# Mutating an antibody Fv against a Caenorhabditis remanei F-box associated domain

The surface this antibody covered was mostly loop, a stretch mixing charged and hydrophobic side chains, with a helix and a strand contributing at its edges. It belongs to an F-box associated domain-containing protein from Caenorhabditis remanei, and the sequence may be just one domain of that protein.

Target: MLSFNIEHVHFTRSISKKLFNRFLKHWIRGSNPRLQCMFLSIDKIDSVNGEIYLKGIDWIEMSEEAKRDIRQKRRLSVSVDMIQIRRTDGTTAVIGTNDSGNILHVRFIVLH

Starting Fv: VH: QVQLVQSGAEVKKPGASVKVSCKASGYTYTKSAIHWVRQAPGQGLEWMGYINPKNGETKYHQNFKDRVTMTRDTSISTAYMELSRLRSDDTAVYYCARILYLRGSSGRRNYWGQGTTVTVSS VL: DIVMSQSPSSLSASVGDRVTITCKSSQSLYSSKDDEDFLAWYQQKPGKSPKLLIYWADTRASGVPDRFSGSGSGTDFTLTISSLQPEDFATYYCQQGLDGVTFGQGTKLEIK

Predicted structure:
């Protein structure tokens, strides 16, 4: 279970898609209110379907311009793709992903 | 917004070919496969195959594999489906779609084009 | 091909009714590697493209009302509409995604 009382988190070990999915659902309901940025890796070996971490998440597509702006502001690679999610209080976060074969690199970024 | 916009209706004679286009917008075009599904009048949905726009790889359903060619032009974010040696029973609405939550697929949301009516008559 | 059989072919119902539609596959749609059943449900109204309702047997797609639910596993699946609304009169398709794509033949839901 991912529960923090800090603003920036970096996991050095891979986590499961199901654990990340559970984190997202809890964050949407208001958990980890101080979190601003989180880095992690998801091991793709336990699933061939790349969407499983978004199971049951009501996410929002981003325009290419919006993605480009965030890549520039946050100094992200052009290969990072993004979606948005929204917390019940209206707070928005971006899930940036970079696919490196068997590992999905993830940045979770809260926008204010 | 993501949209799949297809080319207009076609009327063809038996033995001819038809090429239907599907233009994607609002996303990086090369991220997920474009599927082609047809629906004959009053009938159900019939999957024809897909193309992976990143590398051009295709998979065709056995019923179409000797008559269908799926291609793409990444510079204009457009996929194409060409069906040759048309018969009257090829009369259908042809859809392009991103069909997700399949084993081995990637991407985040289903999108369907508006459909292209192809009529094959003498 | 994996064969998909829907039942019934058509039914008539009134606004407010609870409706169930079943779908059977010729082989199991469960993947132990993914821990999911690769079964989806679609709604199609006349002259419109299909709209995804349920994926992975039981998960509602974003924006789909709570009255739609999916259940089942393996070879037997059910779509339930708990309280029909006027906009729910349509044709419904199940779809397997384990090995290629196959649709059921459809179930037409008509107003009584």
């Amino acid at each position: 279970m991912l529960s923090f009382n800090i603003e920036h988190v970096h996991f050095t070990r891979s986590i499961s898609k199901k654990l990340f999915n559970r984190f997202l659902k809890h964050w949407i309901r208001g958990s980890n209110p101080r979190l601003q940025c989180m880095f992690l890796s998801i091991d793709k070996i336990d699933s061939v379907n790349g969407e499983i971490y978004l199971k049951g998440i009501d996410w929002i597509e981003m325009s290419e311009e919006a993605k480009r702006d965030i890549r520039q502001k946050r100094r992200l690679s052009v290969s990072v793709d993004m979606i948005q999610i929204r917390r019940t209080d209206g707070t928005t976060a971006v899930i940036g992903t970079n696919d490196s074969g068997n590992i999905l690199h993830v940045r979770f970024i809260v926008l204010h | 917004q993501v949209q799949l916009v297809q080319s207009g209706a076609e009327v063809k004679k038996p033995g001819a070919s038809v090429k239907v286009s599907c233009k994607a917008s609002g996303y990086t075009y090369t991220k997920s496969a474009i599927h082609w599904v047809r629906q004959a009048p009053g009938q159900g949905l019939e999957w024809m195959g897909y193309i992976n726009p990143k590398n051009g790889e295709t998979k065709y359903h056995q019923n179409f594999k000797d008559r269908v060619t799926m291609t793409r032009d990444t510079s204009i974010s457009t996929a194409y489906m060409e069906l040759s040696r048309l018969r009257s029973d090829d009369t259908a609405v042809y859809y392009c779609a991103r069909i997700l939550y399949l084993r081995g697929s990637s991407g985040r949301r289903n999108y369907w084009g508006q459909g292209t009516t192809v009529t094959v008559s003498s | 091909d994996i064969v998909m059989s829907q039942s019934p072919s058509s039914l008539s119902a009134s606004v407010g009714d609870r409706v169930t539609i079943t779908c059977k596959s010729s082989q199991s749609l469960y993947s132990s590697k993914d821990d999911e059943d690769f079964l989806a449900w679609y709604q199609q109204k006349p002259g419109k493209s299909p709209k995804l309702l349920i994926y992975w047997a039981d998960t509602r797609a974003s924006g789909v009302p709570d009255r739609f639910s999916g259940s089942g596993s393996g070879t037997d699946f059910t779509l339930t509409i708990s309280s029909l609304q006027p906009e729910d009169f349509a044709t419904y398709y199940c779809q397997q995604g384990l090995d290629g794509v196959t649709f059921g033949q459809g179930t037409k839901l008509e107003i009584k």

All structures and outcomes here were predicted by a model, and none was measured. Numbering runs sequentially along each chain. Antibody residues are marked heavy or light, and the rest are the target's.

At the start, light E36, W56 and T59 surrounded target K55, while light D35 formed a salt bridge with target K18. From CDR-H3, heavy R108 and R109 lay against target W59, and the former also paired with target D81.

## Mutant 1

Heavy G to S at position 107, with light T to A at position 59, ranked better than the start and became the current lead. Neither site changed its contacts: the first still grazed target E51 and the second still rested on K55. Elsewhere, light D35 gained packing and a backbone hydrogen bond with target K18, and light E36 gained a salt bridge to it, so the benefit may have been indirect.

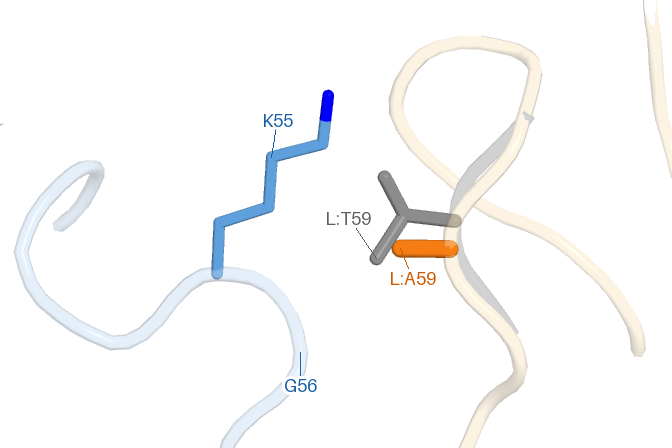
Light T to A at position 59 beside target K55 and G56, with the old side chain gray, the new one orange and the target blue. Each close-up shows one of several predicted models, with close polar atoms joined by dashes; the description keeps to bonds found in a majority of the models.

## Mutant 2

Heavy S to Y at position 32 and light F to Y at position 38 scored level with the current lead and were not kept. Heavy position 32 made no stable contact either way, and light Y38 only brushed target N49, where the phenylalanine had packed. The pose shifted, and a new salt bridge from heavy K31 to target D81 may have compensated.

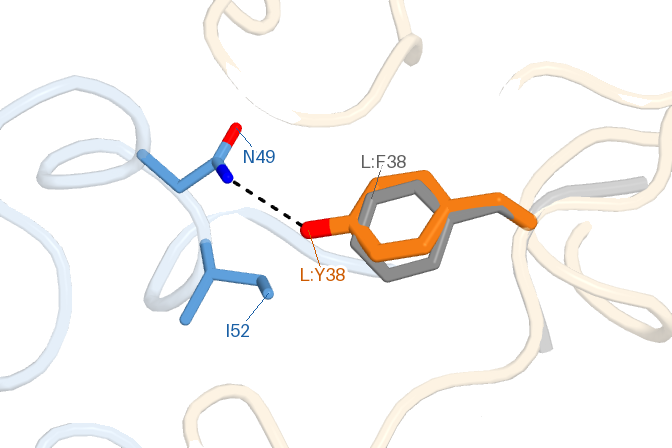
Light F to Y at position 38, near target N49 and I52.

## Mutant 3

With heavy Y to F at position 27 and the reversion of light A to T at position 59, the design ranked worse. Without its hydroxyl, the heavy ring lost most of its contact with target E61. Light T59 still lay against target K55, but light D35 lost its backbone hydrogen bond to K18. Either mutation could have been responsible.

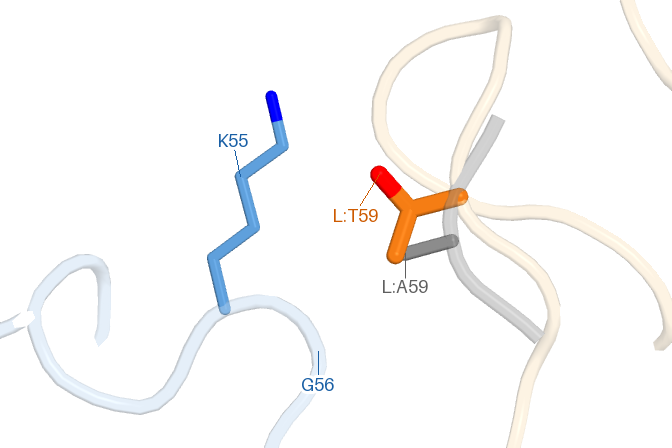
Light A to T at position 59, beside target K55 and G56.

## Mutant 4

Two light mutations, E to F at position 36 and W to S at position 56, scored below the current lead. Phenylalanine gave up the salt bridges to target K18 and K55. Serine hydrogen-bonded to K55 but did not replace the indole's packing against E51 and I52, and the pose moved. Lost charge pairing and lost surface were both plausible costs.

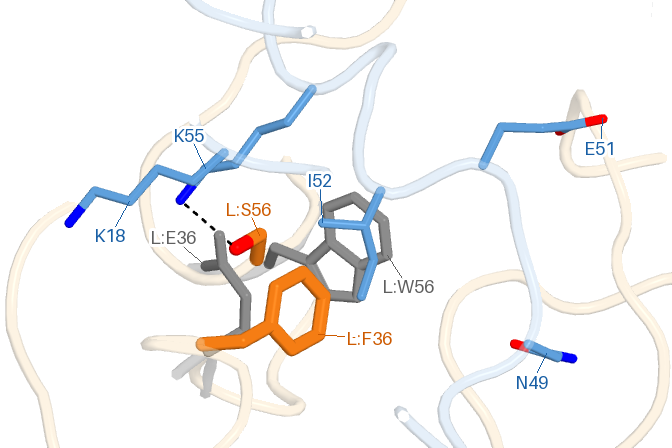
Light W to S at position 56 and E to F at position 36, with target K18, E51, I52 and K55.

## Mutant 5

This mutant combined heavy S to K at position 106 and R to K at position 108 with light E to Q at position 36 and W to I at position 56. It ranked far worse and could not be placed reliably, leaving no new contacts to read. Removing the acid that paired with target K18 and K55, along with the neighboring indole, may have undermined the light chain's footing.

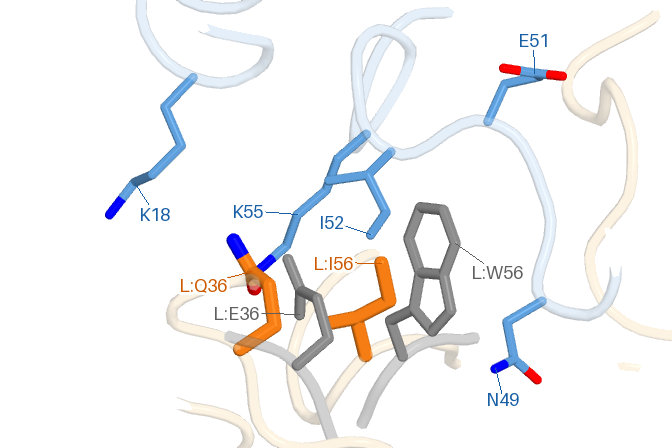
Light W to I at position 56 and E to Q at position 36, with target K18, E51, I52 and K55.

## Mutant 6

Heavy L to P at position 100 and Y to G at position 101 left the ranking about unchanged, and the current lead stayed. Neither position held a stable target contact before or after, which probably explains the tolerance for such drastic substitutions, although some light-chain packing was lost.

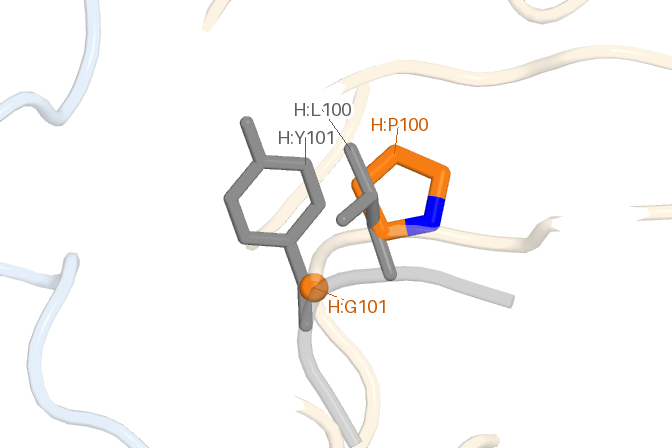
Heavy L to P at position 100 and Y to G at position 101, with no target residue near enough to draw.

## Mutant 7

Heavy G to Y at position 104 and R to T at position 109, plus light D to E at positions 34 and 58, scored about the same and were set aside. Light E58 preserved the salt bridge to target K55, while light E34 packed against N49 instead of hydrogen-bonding to it. Heavy T109 let go of target W59. In the shifted pose, however, heavy R108 took over the bond to that backbone and heavy R98 paired with target E61, perhaps balancing the losses.

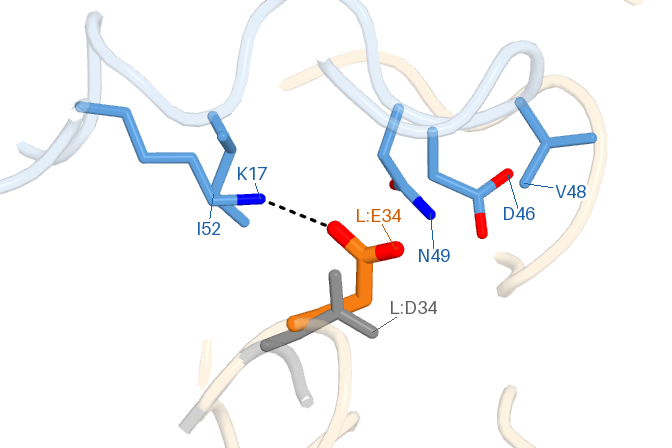
Light D to E at position 34, near target D46, N49 and I52.

## Mutant 8

Heavy G to A at position 104 came with light D to S at position 34, Y to R at position 55 and D to A at position 58. The mutant scored far below the current lead, with no dependable pose. The three original light residues had bonded to target N49, the G56 backbone and K55, respectively. Removing an acid and adding an arginine beside that lysine may have turned attraction into repulsion.

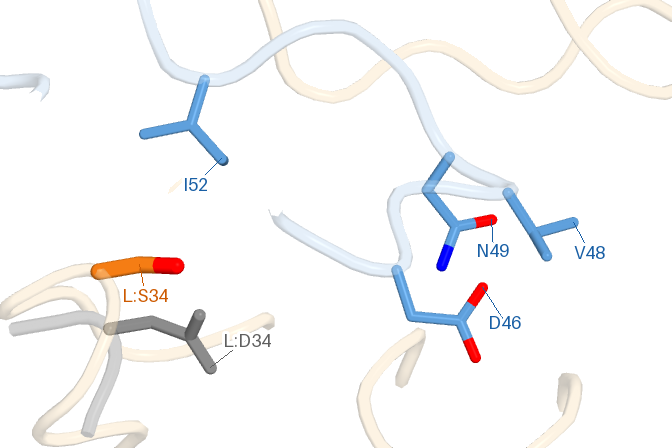
Light D to S at position 34, near target D46, N49 and I52.

## Mutant 9

After heavy R to K at position 103 and light D to K at position 35, the ranking barely moved, so the current lead stood. Heavy K103 settled against target V48. Light K35 lost the salt bridge to target K18 but kept the backbone hydrogen bond, suggesting that this charge pair was dispensable or its loss was offset.

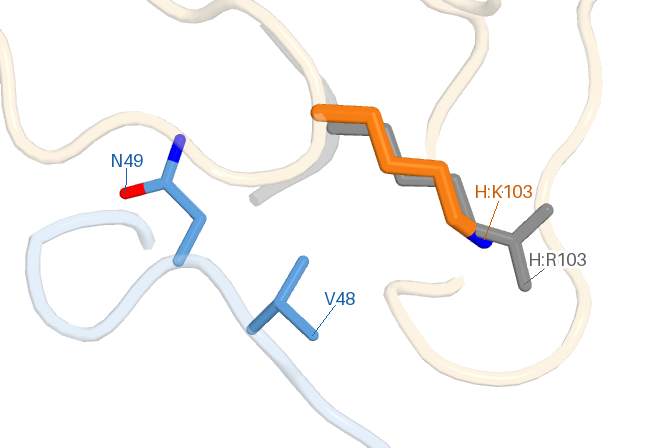
Heavy R to K at position 103, beside target V48 and N49.

## Mutant 10

Light W to D at position 56 and A to W at position 59 ranked far worse, and no trustworthy complex emerged. A small acid was probably a poor substitute for an indole lying across target E51, I52 and K55, particularly so near the glutamate. The new tryptophan may also have crowded K55.

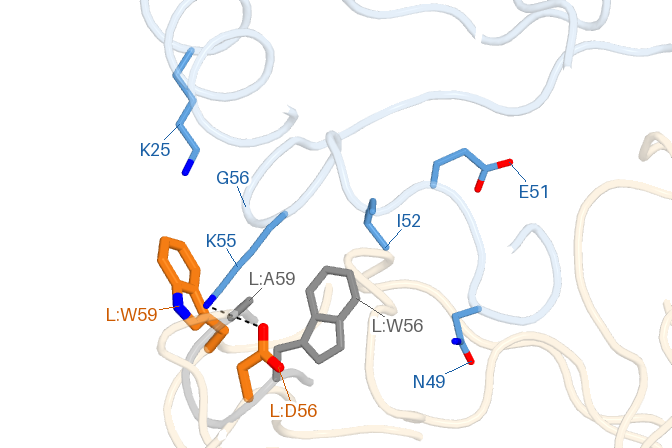
Light W to D at position 56 and A to W at position 59, with target E51, I52, K55 and G56.

## Mutant 11

Heavy L to Y at position 102 and S to H at position 107, together with light F to S at position 38 and A to M at position 59, scored far below the current lead. The pose was too uncertain to interpret. Three side chains near the target had grown and the ring against target N49 was gone, so crowding or lost packing could have contributed.

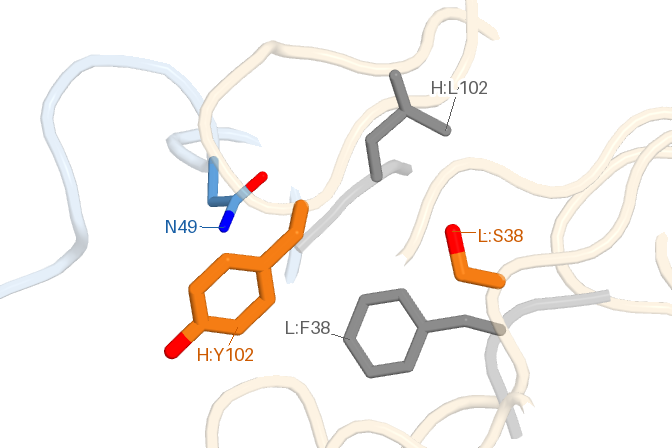
Heavy L to Y at position 102 and light F to S at position 38, around target N49.

## Mutant 12

Changing light D to N at position 34 and W to M at position 56 made the design rank far worse, without a reliable placement. The aspartate had hydrogen-bonded to target N49, and both original residues had packed against I52. Methionine is hydrophobic but lacks the indole's broad, flat face, which may have mattered, as may the lost charge.

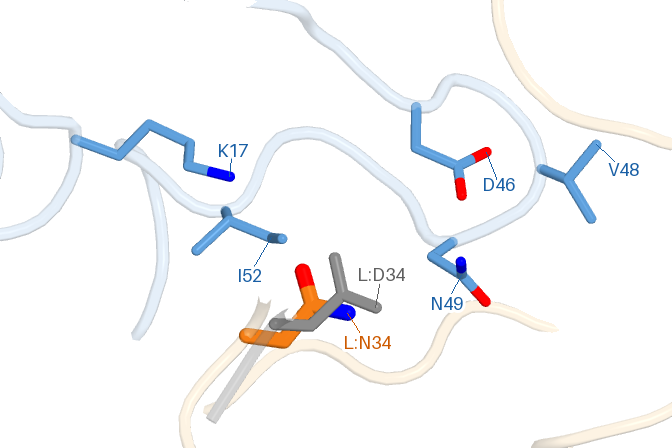
Light D to N at position 34, near target D46, N49 and I52.

## Mutant 13

Heavy R to I at position 109 accompanied light K to R at position 33, Y to N at position 55 and S to A at position 62. This ranked far worse, and its pose was unresolved. Heavy R109, light Y55 and light S62 had hydrogen-bonded to the target's W59 backbone, G56 backbone and D58, respectively. Disturbing all three together probably left that loop poorly held.

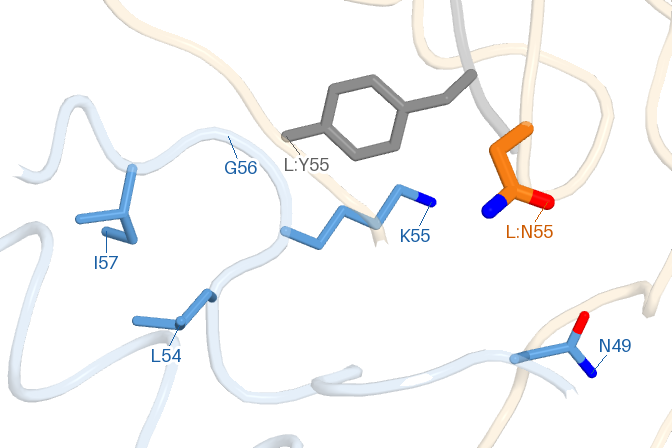
Light Y to N at position 55, beside target L54, K55, G56 and I57.

## Mutant 14

Heavy S to T at position 105, R to G at position 108 and R to K at position 109, with light S to Y at position 31, scored far above the current lead and replaced it. Heavy G108 gave up the arginine's contacts with target W59, D81 and I83, making a backbone hydrogen bond to E51 instead. Heavy K109 kept its hold on target W59 and added a salt bridge to target D58.

Heavy T105 lost a backbone bond to target V48, and light position 31 still had no stable contact. Elsewhere, heavy T28, R98 and S107 engaged target E64, E61 and E51, respectively. Shedding the bulky arginine may have let the heavy chain settle more closely, but no single mutation can be credited.

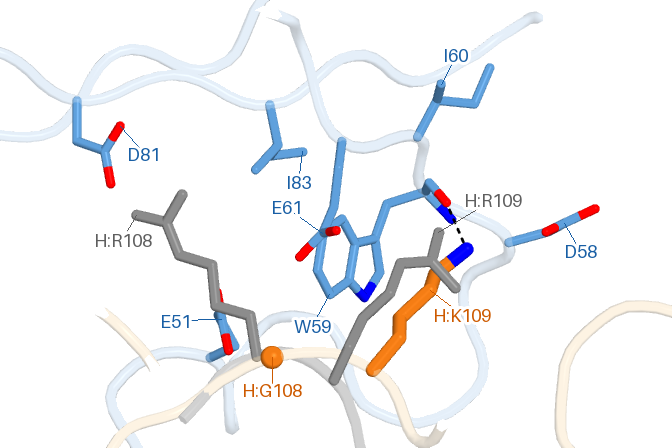
Heavy R to G at position 108 and R to K at position 109, with target E51, D58, W59 and D81.

## The final design and what the target favored

Mutant 14, which also carried both mutations from mutant 1, was the best overall. It ranked far better than the start, and its interface was predicted with moderate confidence.

Final Fv: VH: QVQLVQSGAEVKKPGASVKVSCKASGYTYTKSAIHWVRQAPGQGLEWMGYINPKNGETKYHQNFKDRVTMTRDTSISTAYMELSRLRSDDTAVYYCARILYLRGTSSGKNYWGQGTTVTVSS VL: DIVMSQSPSSLSASVGDRVTITCKSSQSLYYSKDDEDFLAWYQQKPGKSPKLLIYWADARASGVPDRFSGSGSGTDFTLTISSLQPEDFATYYCQQGLDGVTFGQGTKLEIK

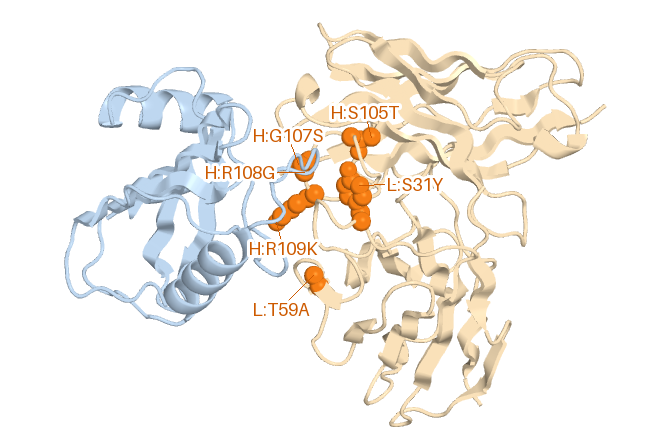
The final complex, with the target pale blue, the antibody pale orange and side chains that differ from the start as orange spheres.

The predictions favored surrounding target K55 with acids at light positions 36 and 58, aromatic rings at light 55 and 56, and a small residue at light 59. Light D34 and S62 added hydrogen bonds to target S47 and D58. On the heavy chain, they favored glycine at 108 combined with lysine at 109, which reached target D58 and W59. Basic heavy R98 and K31 met target E61 and D81, and polar heavy T28 bonded to E64 and K67.

The clearest thing to avoid was replacing light W56 or Y55. Every mutant that did so ranked worse or far worse, though each carried other mutations too. Bulky residues at light 59 and loss of the acid at light 36 were suspect on the same terms, while heavy positions 32, 100 and 101, which lacked stable target contacts, tolerated the changes tried.